# Reworking an antibody Fv against a histidine kinase

The target is a histidine kinase from Enterobacteriaceae, or possibly one domain of it: MHSATSEEQLNEYFGQSAQTFEAERLFIHELSASLRSNQIEVTNKNLILAVIRLLETEEDVVKLDVYRSALERIVQQTPDDL

The starting antibody Fv, numbered sequentially along each chain, is: VH: QVQLVQSGAEVKKPGSSVKVSCKASGGSFSYYQISWVRQAPGQGLEWMGSIYPVYGSTNYAQKFQGRVTITADESTSTAYMELSSLRSEDTAVYYCARLSRFNFNHWGQGTLVTVSS VL: DIQMTQSPSSVSASVGDRVTITCRASQGVYSYLNWYQQKPGKAPKLLIYAASSLQSGVPSRFSGSGSGTDFTLTISSLQPEDFATYYCQQNLKGTTFGQGTKVEIK

Predicted starting complex, target first:
């Protein structure tokens, strides 16, 4: 039995609100591809870690807005007791 | 619900250091920013700095750069703030707060640090 | 650094009055603007997040508006328990609080 991947679950979440989250969907898609290309499993934890690193060095407020919006959604989809 | 419990009040002499703890319970710790905010008597709220516990990565307000050190211990879900070279104007209540989404919805009870000669 | 300027610094008002507090950011913060209430001896309490969203458990007489650089907190009918100091806070880039507005009940 297959379970949805972290990216698939997040895409369904963003798709339900597509008109408000287009940039976030694209960012998560690109970030997931980047993780795969570096042999890193695409999980909510690994996405969170990657977004936090981006937040630490980003100066562009438009990008900061997208990263923070994406991070909020990923954290909301991650169980508290991990 | 996450709860933040801080260490008790401190009385310090000028030139010394203080280290205040902030223990989180009832919620996630490592992936949320923990900030330190102080308030001198009769004054406003002043952000000092923050940490993402998962990386130990910190950001400090320019005013406190070089005097403040913020750390976290993921195994005990505890953040720490150490302020060195204390002066009388550092007398304040020190709060920890967890950034949830875009706001500080969770605050510690505050720790009074009194600096007197 | 994004600086936050509140006005007025204090206001004296009667129960039932409409109270308006403003907050201006030195550069745009979108809607990453929060409002807090603080009573003496207590930690700040979140009232409004994302400029206009009412935090759970906060009375509906509190409302927030604005985006970008200019923001307003309104108390539509001041109550005795609203005696407190109110702070705005941006959280787009770092964190910055306004200097606070003390609301005193006549």
């Amino acid at each position: 039995m297959h379970s949805a991947t972290s990216e698939e679950q997040l895409n369904e979440y963003f798709g339900q609100s597509a008109q408000t989250f287009e940039a976030e969907r694209l960012f998560i898609h690109e970030l997931s591809a980047s993780l795969r290309s570096n042999q890193i499993e695409v999980t909510n934890k690994n996405l969170i870690l990657a977004v936090i690193r981006l937040l630490e060095t980003e100066e562009d407020v438009v990008k900061l807005d997208v990263y923070r919006s994406a991070l909020e959604r990923i954290v909301q989809q991650t169980p508290d007791d991990l | 619900q996450v709860q933040l419990v801080q260490s008790g009040a401190e009385v310090k002499k000028p030139g010394s250091s203080v280290k205040v703890s902030c223990k989180a319970s009832g919620g996630s710790f490592s992936y949320y920013q923990i900030s330190w905010v102080r308030q001198a008597p009769g004054q406003g709220l002043e952000w000092m700095g923050s940490i993402y516990p998962v990386y130990g990565s910190t950001n400090y307000a320019q005013k406190f750069q070089g005097r403040v050190t913020i750390t976290a211990d993921e195994s005990t879900s505890t953040a720490y703030m150490e302020l060195s070279s204390l002066r009388s104007e550092d007398t304040a209540v020190y709060y920890c707060a967890r950034l949830s989404r875009f706001n500080f919805n969770h605050w510690g009870q505050g720790t009074l640090v009194t600096v007197s000669s | 650094d994004i600086q936050m300027t509140q006005s007025p610094s204090s206001v004296s008002a009667s129960v039932g009055d409409r109270v308006t507090i403003t907050c201006r950011a030195s550069q745009g913060v979108y809607s990453y603007l929060n409002w807090y209430q603080q009573k003496p001896g207590k930690a700040p309490k979140l009232l409004i997040y994302a400029a206009s969203s009412l935090q759970s458990g906060v009375p509906s007489r509190f409302s927030g508006s604005g985006s970008g650089t200019d923001f307003t907190l309104t108390i539509s009918s001041l109550q005795p328990e609203d005696f407190a100091t109110y702070y705005c806070q941006q959280n787009l880039k770092g964190t910055t609080f306004g200097q606070g507005t003390k609301v005193e009940i006549k």

All structures and binding outcomes here are computer predictions, not measurements.

Step 1. The replacement is heavy-chain R101V, and the predicted verdict is a much weaker binder. In the starting design, this CDR-H3 arginine lies against E72 of the target. With valine there, the antibody has no reliable placement on the target at all. A long, positive side chain is a natural neighbour for a glutamate, and valine presumably lacks both the reach and the charge. The starting sequence remains the working design.

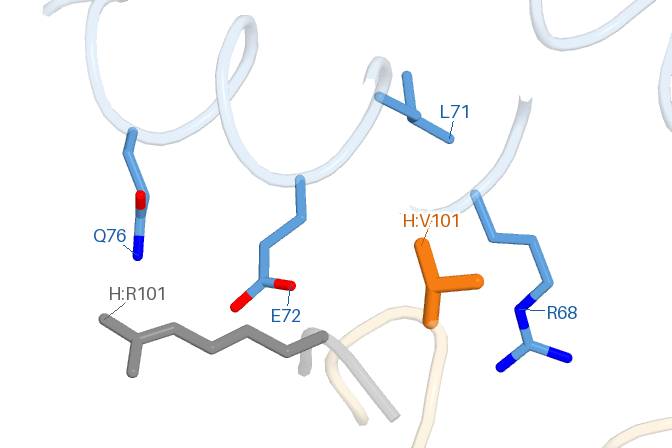
Heavy-chain R101V overlaid on the earlier pose, with the old side chain in gray, the new one in orange and target R68, L71, E72 and Q76 in blue. Dashes in these pictures mark polar contacts in a single prediction; the description keeps to bonds found in a majority of the models.

Step 2. Heavy-chain Y52L is expected to impair binding severely. The CDR-H2 tyrosine rests on target I52, while the leucine variant yields no trustworthy complex. Leucine is hydrophobic enough to partner an isoleucine, so the result suggests that the broad, flat shape of the ring matters too. The tyrosine stays.

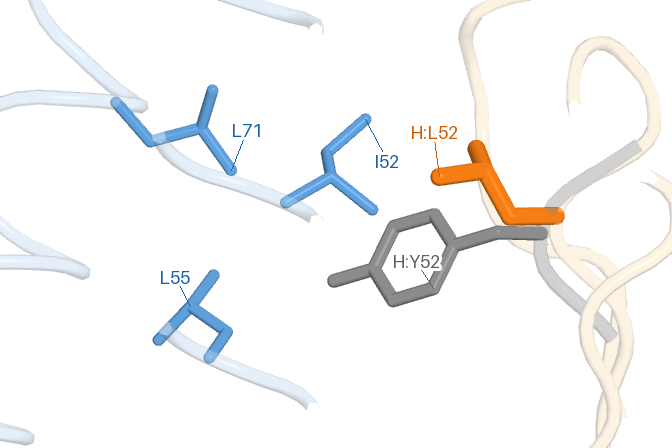
Heavy-chain Y52L overlaid on the earlier pose, beside target I52, L55 and L71.

Step 3. Heavy-chain Y31H makes predicted binding much weaker. This tyrosine in CDR-H1 sits against target I48, and with histidine it is no longer clear how the antibody docks. Histidine keeps an aromatic ring, but a smaller and more polar one, which may be poor cover for a nonpolar spot on a helix. The replacement is dropped.

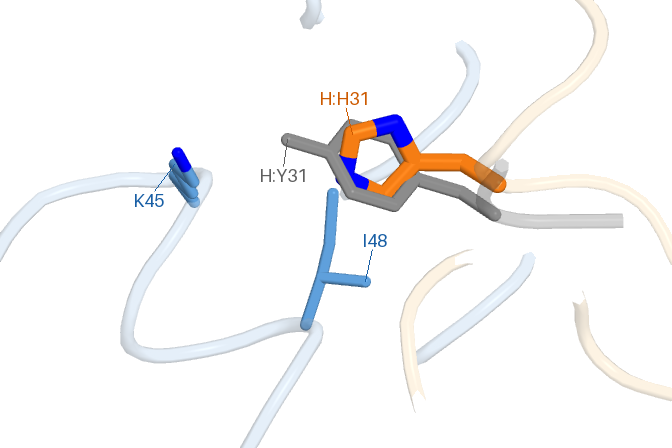
Heavy-chain Y31H superimposed on the earlier pose, near target K45 and I48.

Step 4. For heavy-chain Y31W, the computed verdict is a badly impaired binder. The same contact with target I48 gives way to an uncertain complex, even though tryptophan offers more hydrophobic surface. Since both a smaller and a larger ring fail, the site seems to need a particular fit. The working design is unchanged.

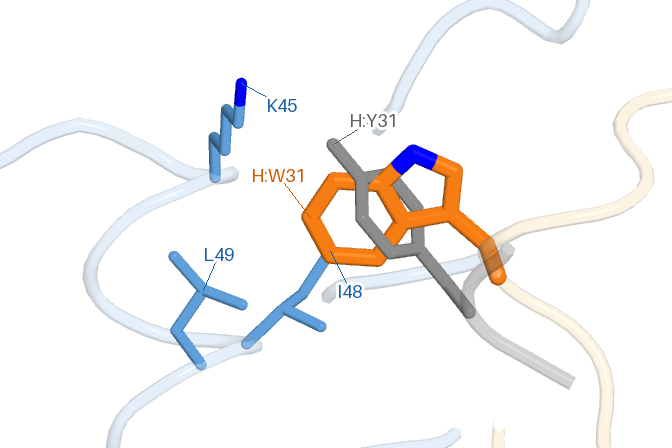
Heavy-chain Y31W superimposed on the earlier pose, near target K45, I48 and L49.

Step 5. Heavy-chain Y55W is predicted to impair binding greatly. The original CDR-H2 tyrosine lies across target L49, I52 and R53 and forms a hydrogen bond to the backbone of L49. The tryptophan variant has no dependable pose from which to read new contacts, though its double ring may simply be too bulky to settle against this helix. It is not kept.

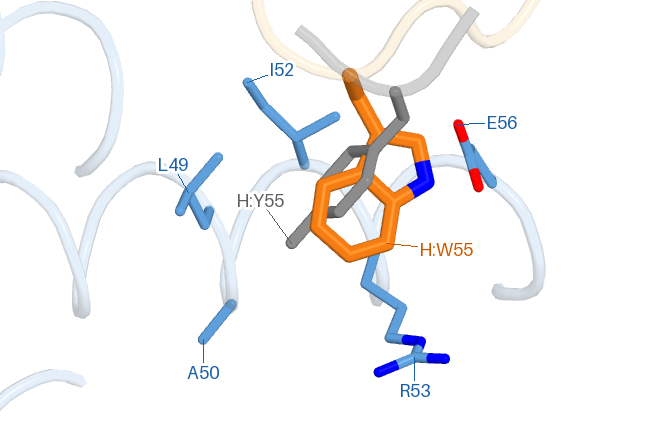
Heavy-chain Y55W beside target L49, A50, I52, R53 and E56.

Step 6. Heavy-chain Y55D makes modelled binding stronger. Aspartate still touches target L49, but it gives up the tyrosine's hydrogen bond and its contacts with I52 and R53. It also brings a negative charge close to target E56, which would normally be unfavourable. These contacts do not explain the gain. Taken with the tryptophan result, one possibility is that less bulk here lets the rest of the antibody sit better. Y55D joins the working design.

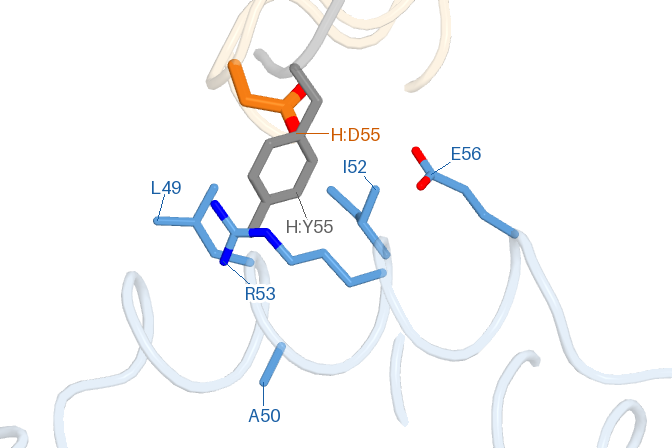
Heavy-chain Y55D beside target L49, A50, I52, R53 and E56.

Step 7. Heavy-chain F29P comes out as a far poorer binder in the prediction. In the working design, the backbone of this CDR-H1 residue forms a hydrogen bond with target D80, whereas the proline variant cannot be placed with any certainty. Proline has no amide hydrogen and restricts the backbone's shape, so it could disturb that bond or the loop that presents it. The phenylalanine stays.

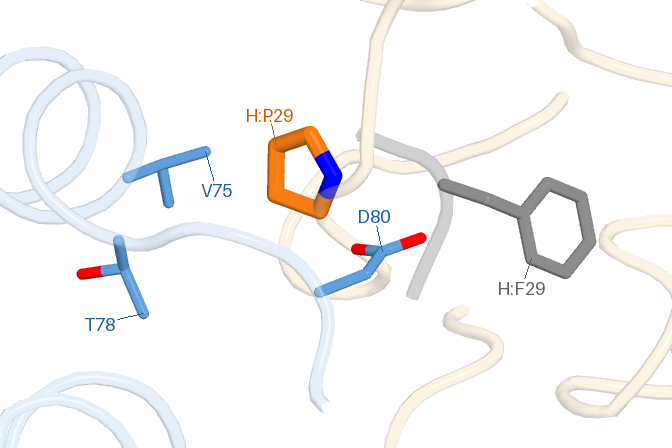
Heavy-chain F29P laid over the earlier pose, with target V75, T78 and D80.

Step 8. Heavy-chain F102H and light-chain L92N, made together, are expected to impair binding sharply. Beforehand, the CDR-H3 phenylalanine only grazes target D65 and R68, and the CDR-L3 leucine hydrogen-bonds to R68 through its backbone. Afterwards, no convincing complex emerges. Both replacements trade a hydrophobic side chain for a polar one, which may be the trouble, but their effects cannot be separated. Neither is carried forward.

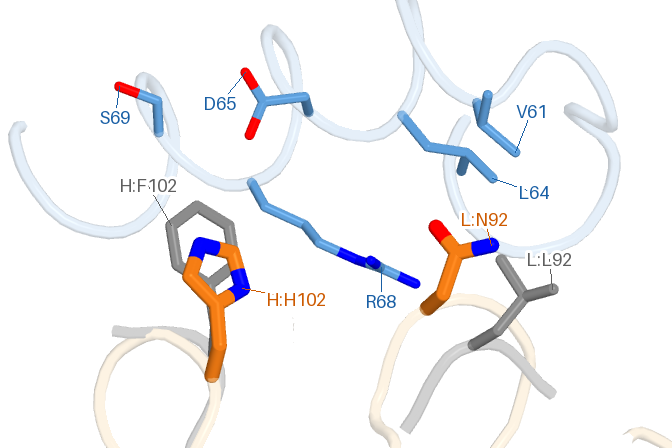
Heavy-chain F102H and light-chain L92N, with target V61, L64, D65, R68 and S69.

Step 9. Heavy-chain S30F makes predicted binding stronger. The CDR-H1 serine has a backbone hydrogen bond to target D80, and phenylalanine keeps that bond while also pressing against D80. Elsewhere, heavy-chain V54 gains a contact with target K45, and heavy-chain D55 is no longer close to the like charge of target E56. The benefit may therefore come as much from a small resettling of the interface as from the ring itself. The working design now carries S30F and Y55D.

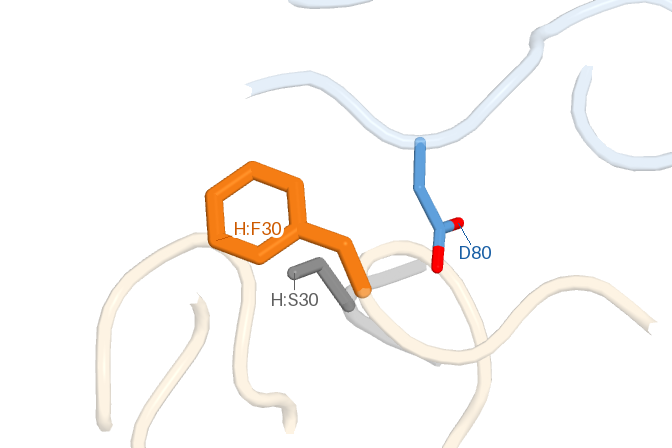
Heavy-chain S30F next to target D80.

Step 10. For heavy-chain F29N paired with light-chain Y32V, the predicted verdict is a greatly impaired binder. Heavy-chain F29 has its backbone bond to target D80, while light-chain Y32, in CDR-L1, leans on target V61 and R68 and hydrogen-bonds to D65. The double variant finds no well-defined position. Valine cannot supply a tyrosine's reach or hydroxyl, and asparagine might unsettle CDR-H1, so either could be responsible. Both are discarded.

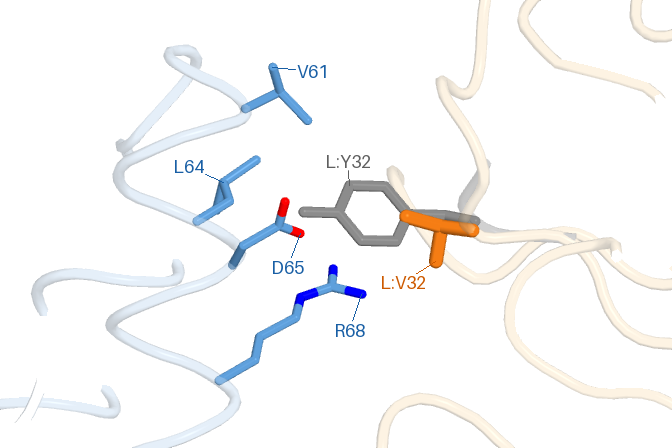
Light-chain Y32V overlaid on the earlier pose, with target V61, L64, D65 and R68.

Step 11. Heavy-chain Y31W, now tried on the updated working design, is predicted to damage binding severely. By this point the tyrosine is surrounded by target K45, I48, V75 and T78, and it forms a hydrogen bond with D81. Tryptophan again leaves the docking unresolved. The intervening replacements have evidently not made the site more forgiving, and a larger ring may crowd so many neighbours. Tyrosine is retained.

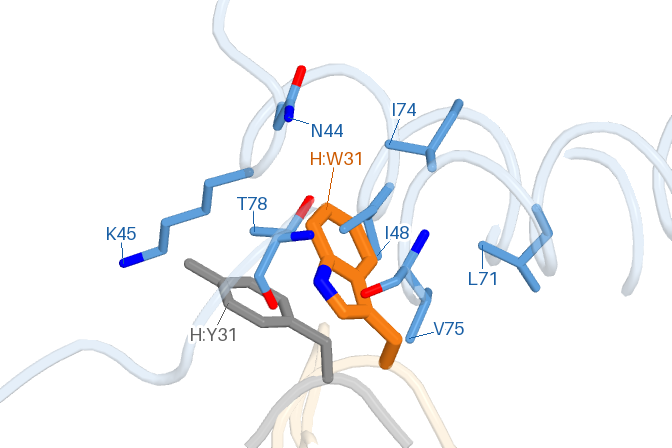
Heavy-chain Y31W laid over the earlier pose, among target residues including K45, I48, V75 and T78.

Step 12. Heavy-chain Y31F makes computed binding much weaker. Phenylalanine could in principle offer the same ring to target K45, I48, V75 and T78, yet the variant gives no reliable structure of the complex. The only thing removed is the hydroxyl, which points to the hydrogen bond with target D81 as an important part of the tyrosine's role. Even this conservative replacement is left out.

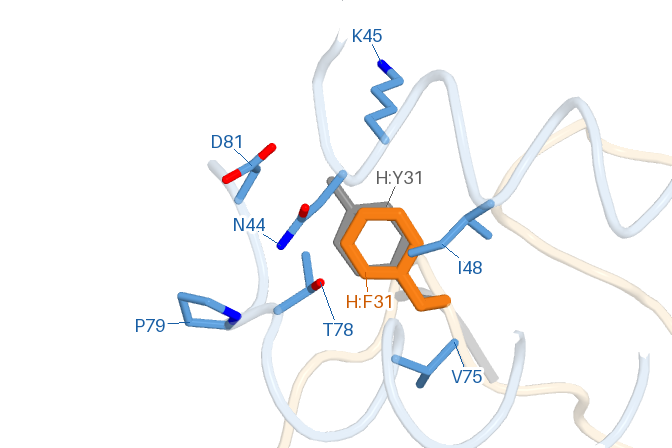
Heavy-chain Y31F laid over the earlier pose, among target residues including K45, I48, V75, T78 and D81.

Step 13. Light-chain Y30I comes out as a roughly equivalent binder in the prediction. The CDR-L1 tyrosine rests on target V61, and isoleucine does the same. Heavy-chain F30 also picks up a contact with target D81, with no clear benefit overall. It appears that V61 can be covered by either an aromatic or an aliphatic side chain. With nothing gained, the working design keeps its tyrosine.

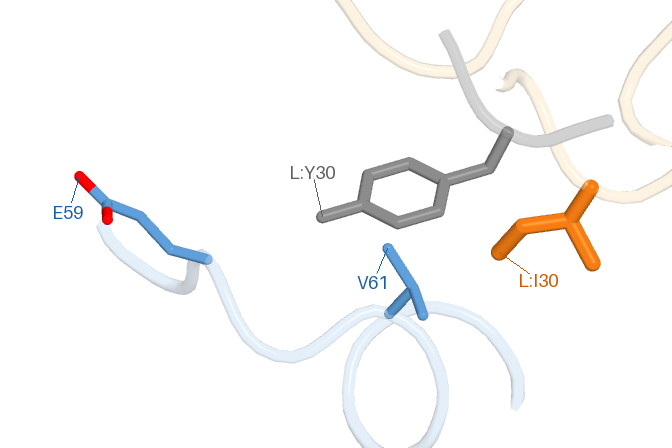
Light-chain Y30I beside target E59 and V61.

Step 14. Heavy-chain Y31I is expected to weaken binding drastically. Isoleucine has neither the ring that sits among target K45, I48, V75 and T78 nor a hydroxyl for D81, and no credible pose results. The same exchange that is tolerated at light-chain position 30 fails here, probably because this tyrosine has to satisfy several partners at once. The replacement is set aside.

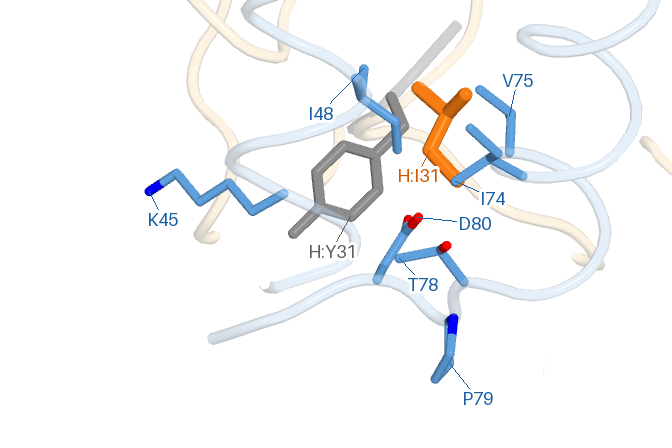
Heavy-chain Y31I superimposed on the earlier pose, near target residues including K45, I48, V75 and T78.

Step 15. Heavy-chain Y31I combined with heavy-chain Y52S makes predicted binding far weaker. This removes both the tyrosine that links target I48 and V75 with the D81 region and the one that covers target I52, and the antibody's placement becomes uncertain. Y31I alone is already enough to cause a large loss, so all we learn about the small, polar serine is that it offers no rescue. Both tyrosines stay.

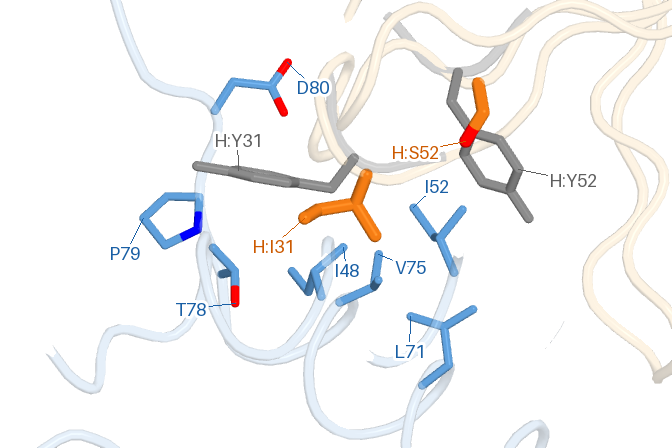
Heavy-chain Y31I and Y52S overlaid on the earlier pose, with target residues including I48, I52, V75 and T78.

Step 16. For light-chain L92Y, the modelled verdict is a much poorer binder. In the working design the leucine just brushes target L64 and R68. With tyrosine, the antibody adopts a different pose, in which the new residue makes only glancing contact with target V62 and D65. The larger ring may not fit the original arrangement, a reminder that a lightly engaged residue does not always have room to grow. Leucine is kept.

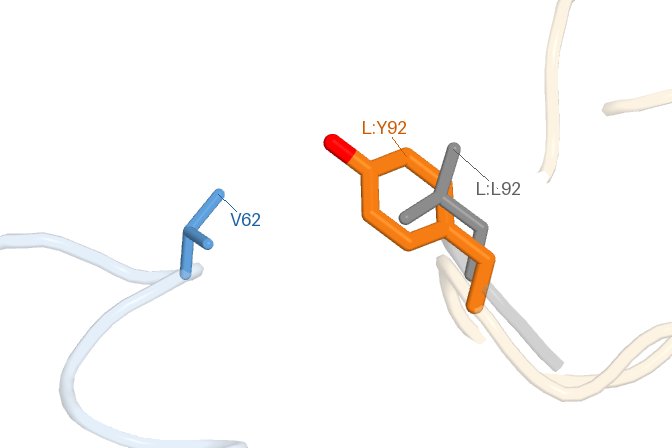
Light-chain L92Y near target V62, with the old binder laid onto the new pose.

Step 17. Heavy-chain F102W is predicted to improve binding. At this stage the phenylalanine lies against target R68 alone. Tryptophan keeps that contact, extends to L55 and L71, and adds a hydrogen bond to the backbone of R68. Its indole seems well suited to the spot, offering a wide face to the two leucines and an NH group that phenylalanine lacks. A close approach between the positive charges of heavy-chain R101 and target R73 also disappears. F102W enters the working design.

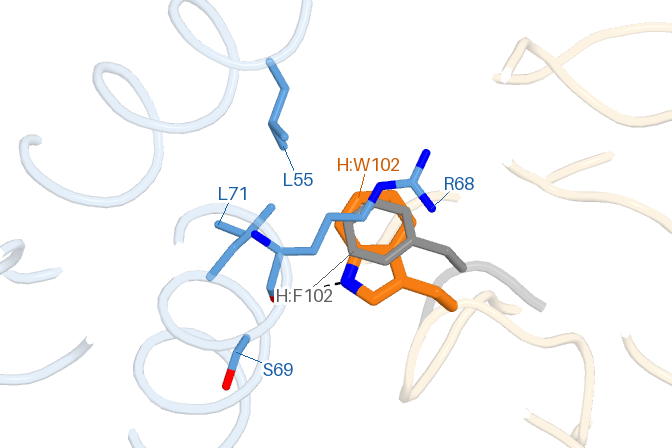
Heavy-chain F102W with target L55, R68, S69 and L71.

Step 18. Heavy-chain S28Y together with heavy-chain N103V makes computed binding stronger. The CDR-H1 serine only skims target T78, P79 and D80, whereas tyrosine settles onto T78 and P79, and neighbouring heavy-chain G27 gains a backbone-to-backbone hydrogen bond with D80. Position 103, in CDR-H3, has no consistent target contact before or after. Aromatic rings often pair well with proline, but an indirect effect of the valine is also possible, so the credit belongs to the pair. Both are kept.

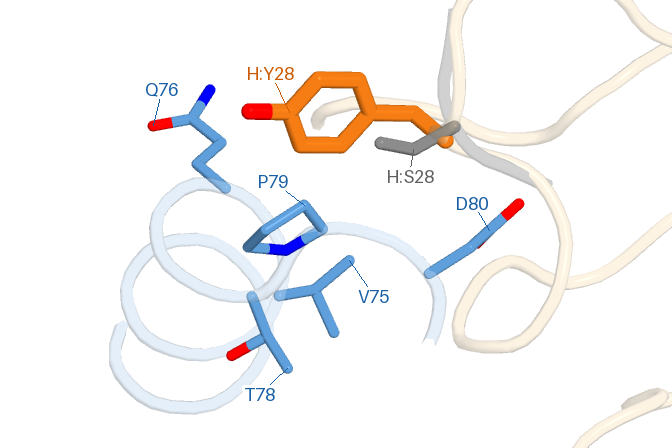
Heavy-chain S28Y with target V75, Q76, T78, P79 and D80.

The best design overall carries heavy-chain S28Y, S30F, Y55D, F102W and N103V, with the light chain unchanged. It is predicted to bind far better than the starting design, and its interface is modelled with confidence. Its sequence is: VH: QVQLVQSGAEVKKPGSSVKVSCKASGGYFFYYQISWVRQAPGQGLEWMGSIYPVDGSTNYAQKFQGRVTITADESTSTAYMELSSLRSEDTAVYYCARLSRWVFNHWGQGTLVTVSS VL: DIQMTQSPSSVSASVGDRVTITCRASQGVYSYLNWYQQKPGKAPKLLIYAASSLQSGVPSRFSGSGSGTDFTLTISSLQPEDFATYYCQQNLKGTTFGQGTKVEIK

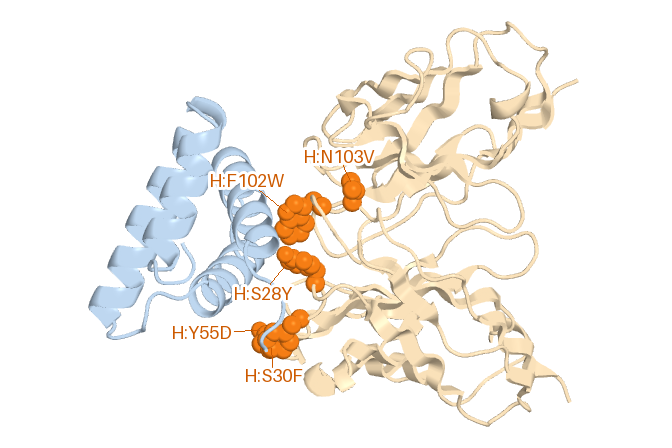
The whole final complex, with the target in pale blue, the binder in pale orange and the side chains that differ from the start as orange spheres.

So what does this target want from a binder? The predictions favor a CDR-H1 that runs along the target loop from T78 to D81. Heavy-chain G27, F29 and F30 all hold target D80 through their backbones, and the favored design has aromatic side chains at heavy-chain positions 28 and 30. Heavy-chain position 31 calls for tyrosine, which contacts target K45, I48, V75 and T78 and hydrogen-bonds to D81. Histidine, tryptophan, phenylalanine and isoleucine are all predicted to fare much worse there.

Along the target's helices, the predictions favor a tyrosine at heavy-chain position 52 over target I52, an arginine at 101 against target E72, and a tryptophan at 102 reaching target L55, R68 and L71. At heavy-chain position 55 they prefer a small aspartate to either ring tried, for reasons the contacts leave open. Light-chain Y32 and N91 supply hydrogen bonds to target D65 and R68 respectively, though neither is tested alone, and light-chain position 30 can meet target V61 with tyrosine or isoleucine.

The predictions argue against proline at heavy-chain position 29, aliphatic stand-ins for heavy-chain Y52 and R101, and extra bulk at heavy-chain position 55 or light-chain position 92. They also disfavor heavy-chain F102H with light-chain L92N, and heavy-chain F29N with light-chain Y32V, at least as pairs. Larger side chains seem to pay where they add contacts while leaving the existing ones in place.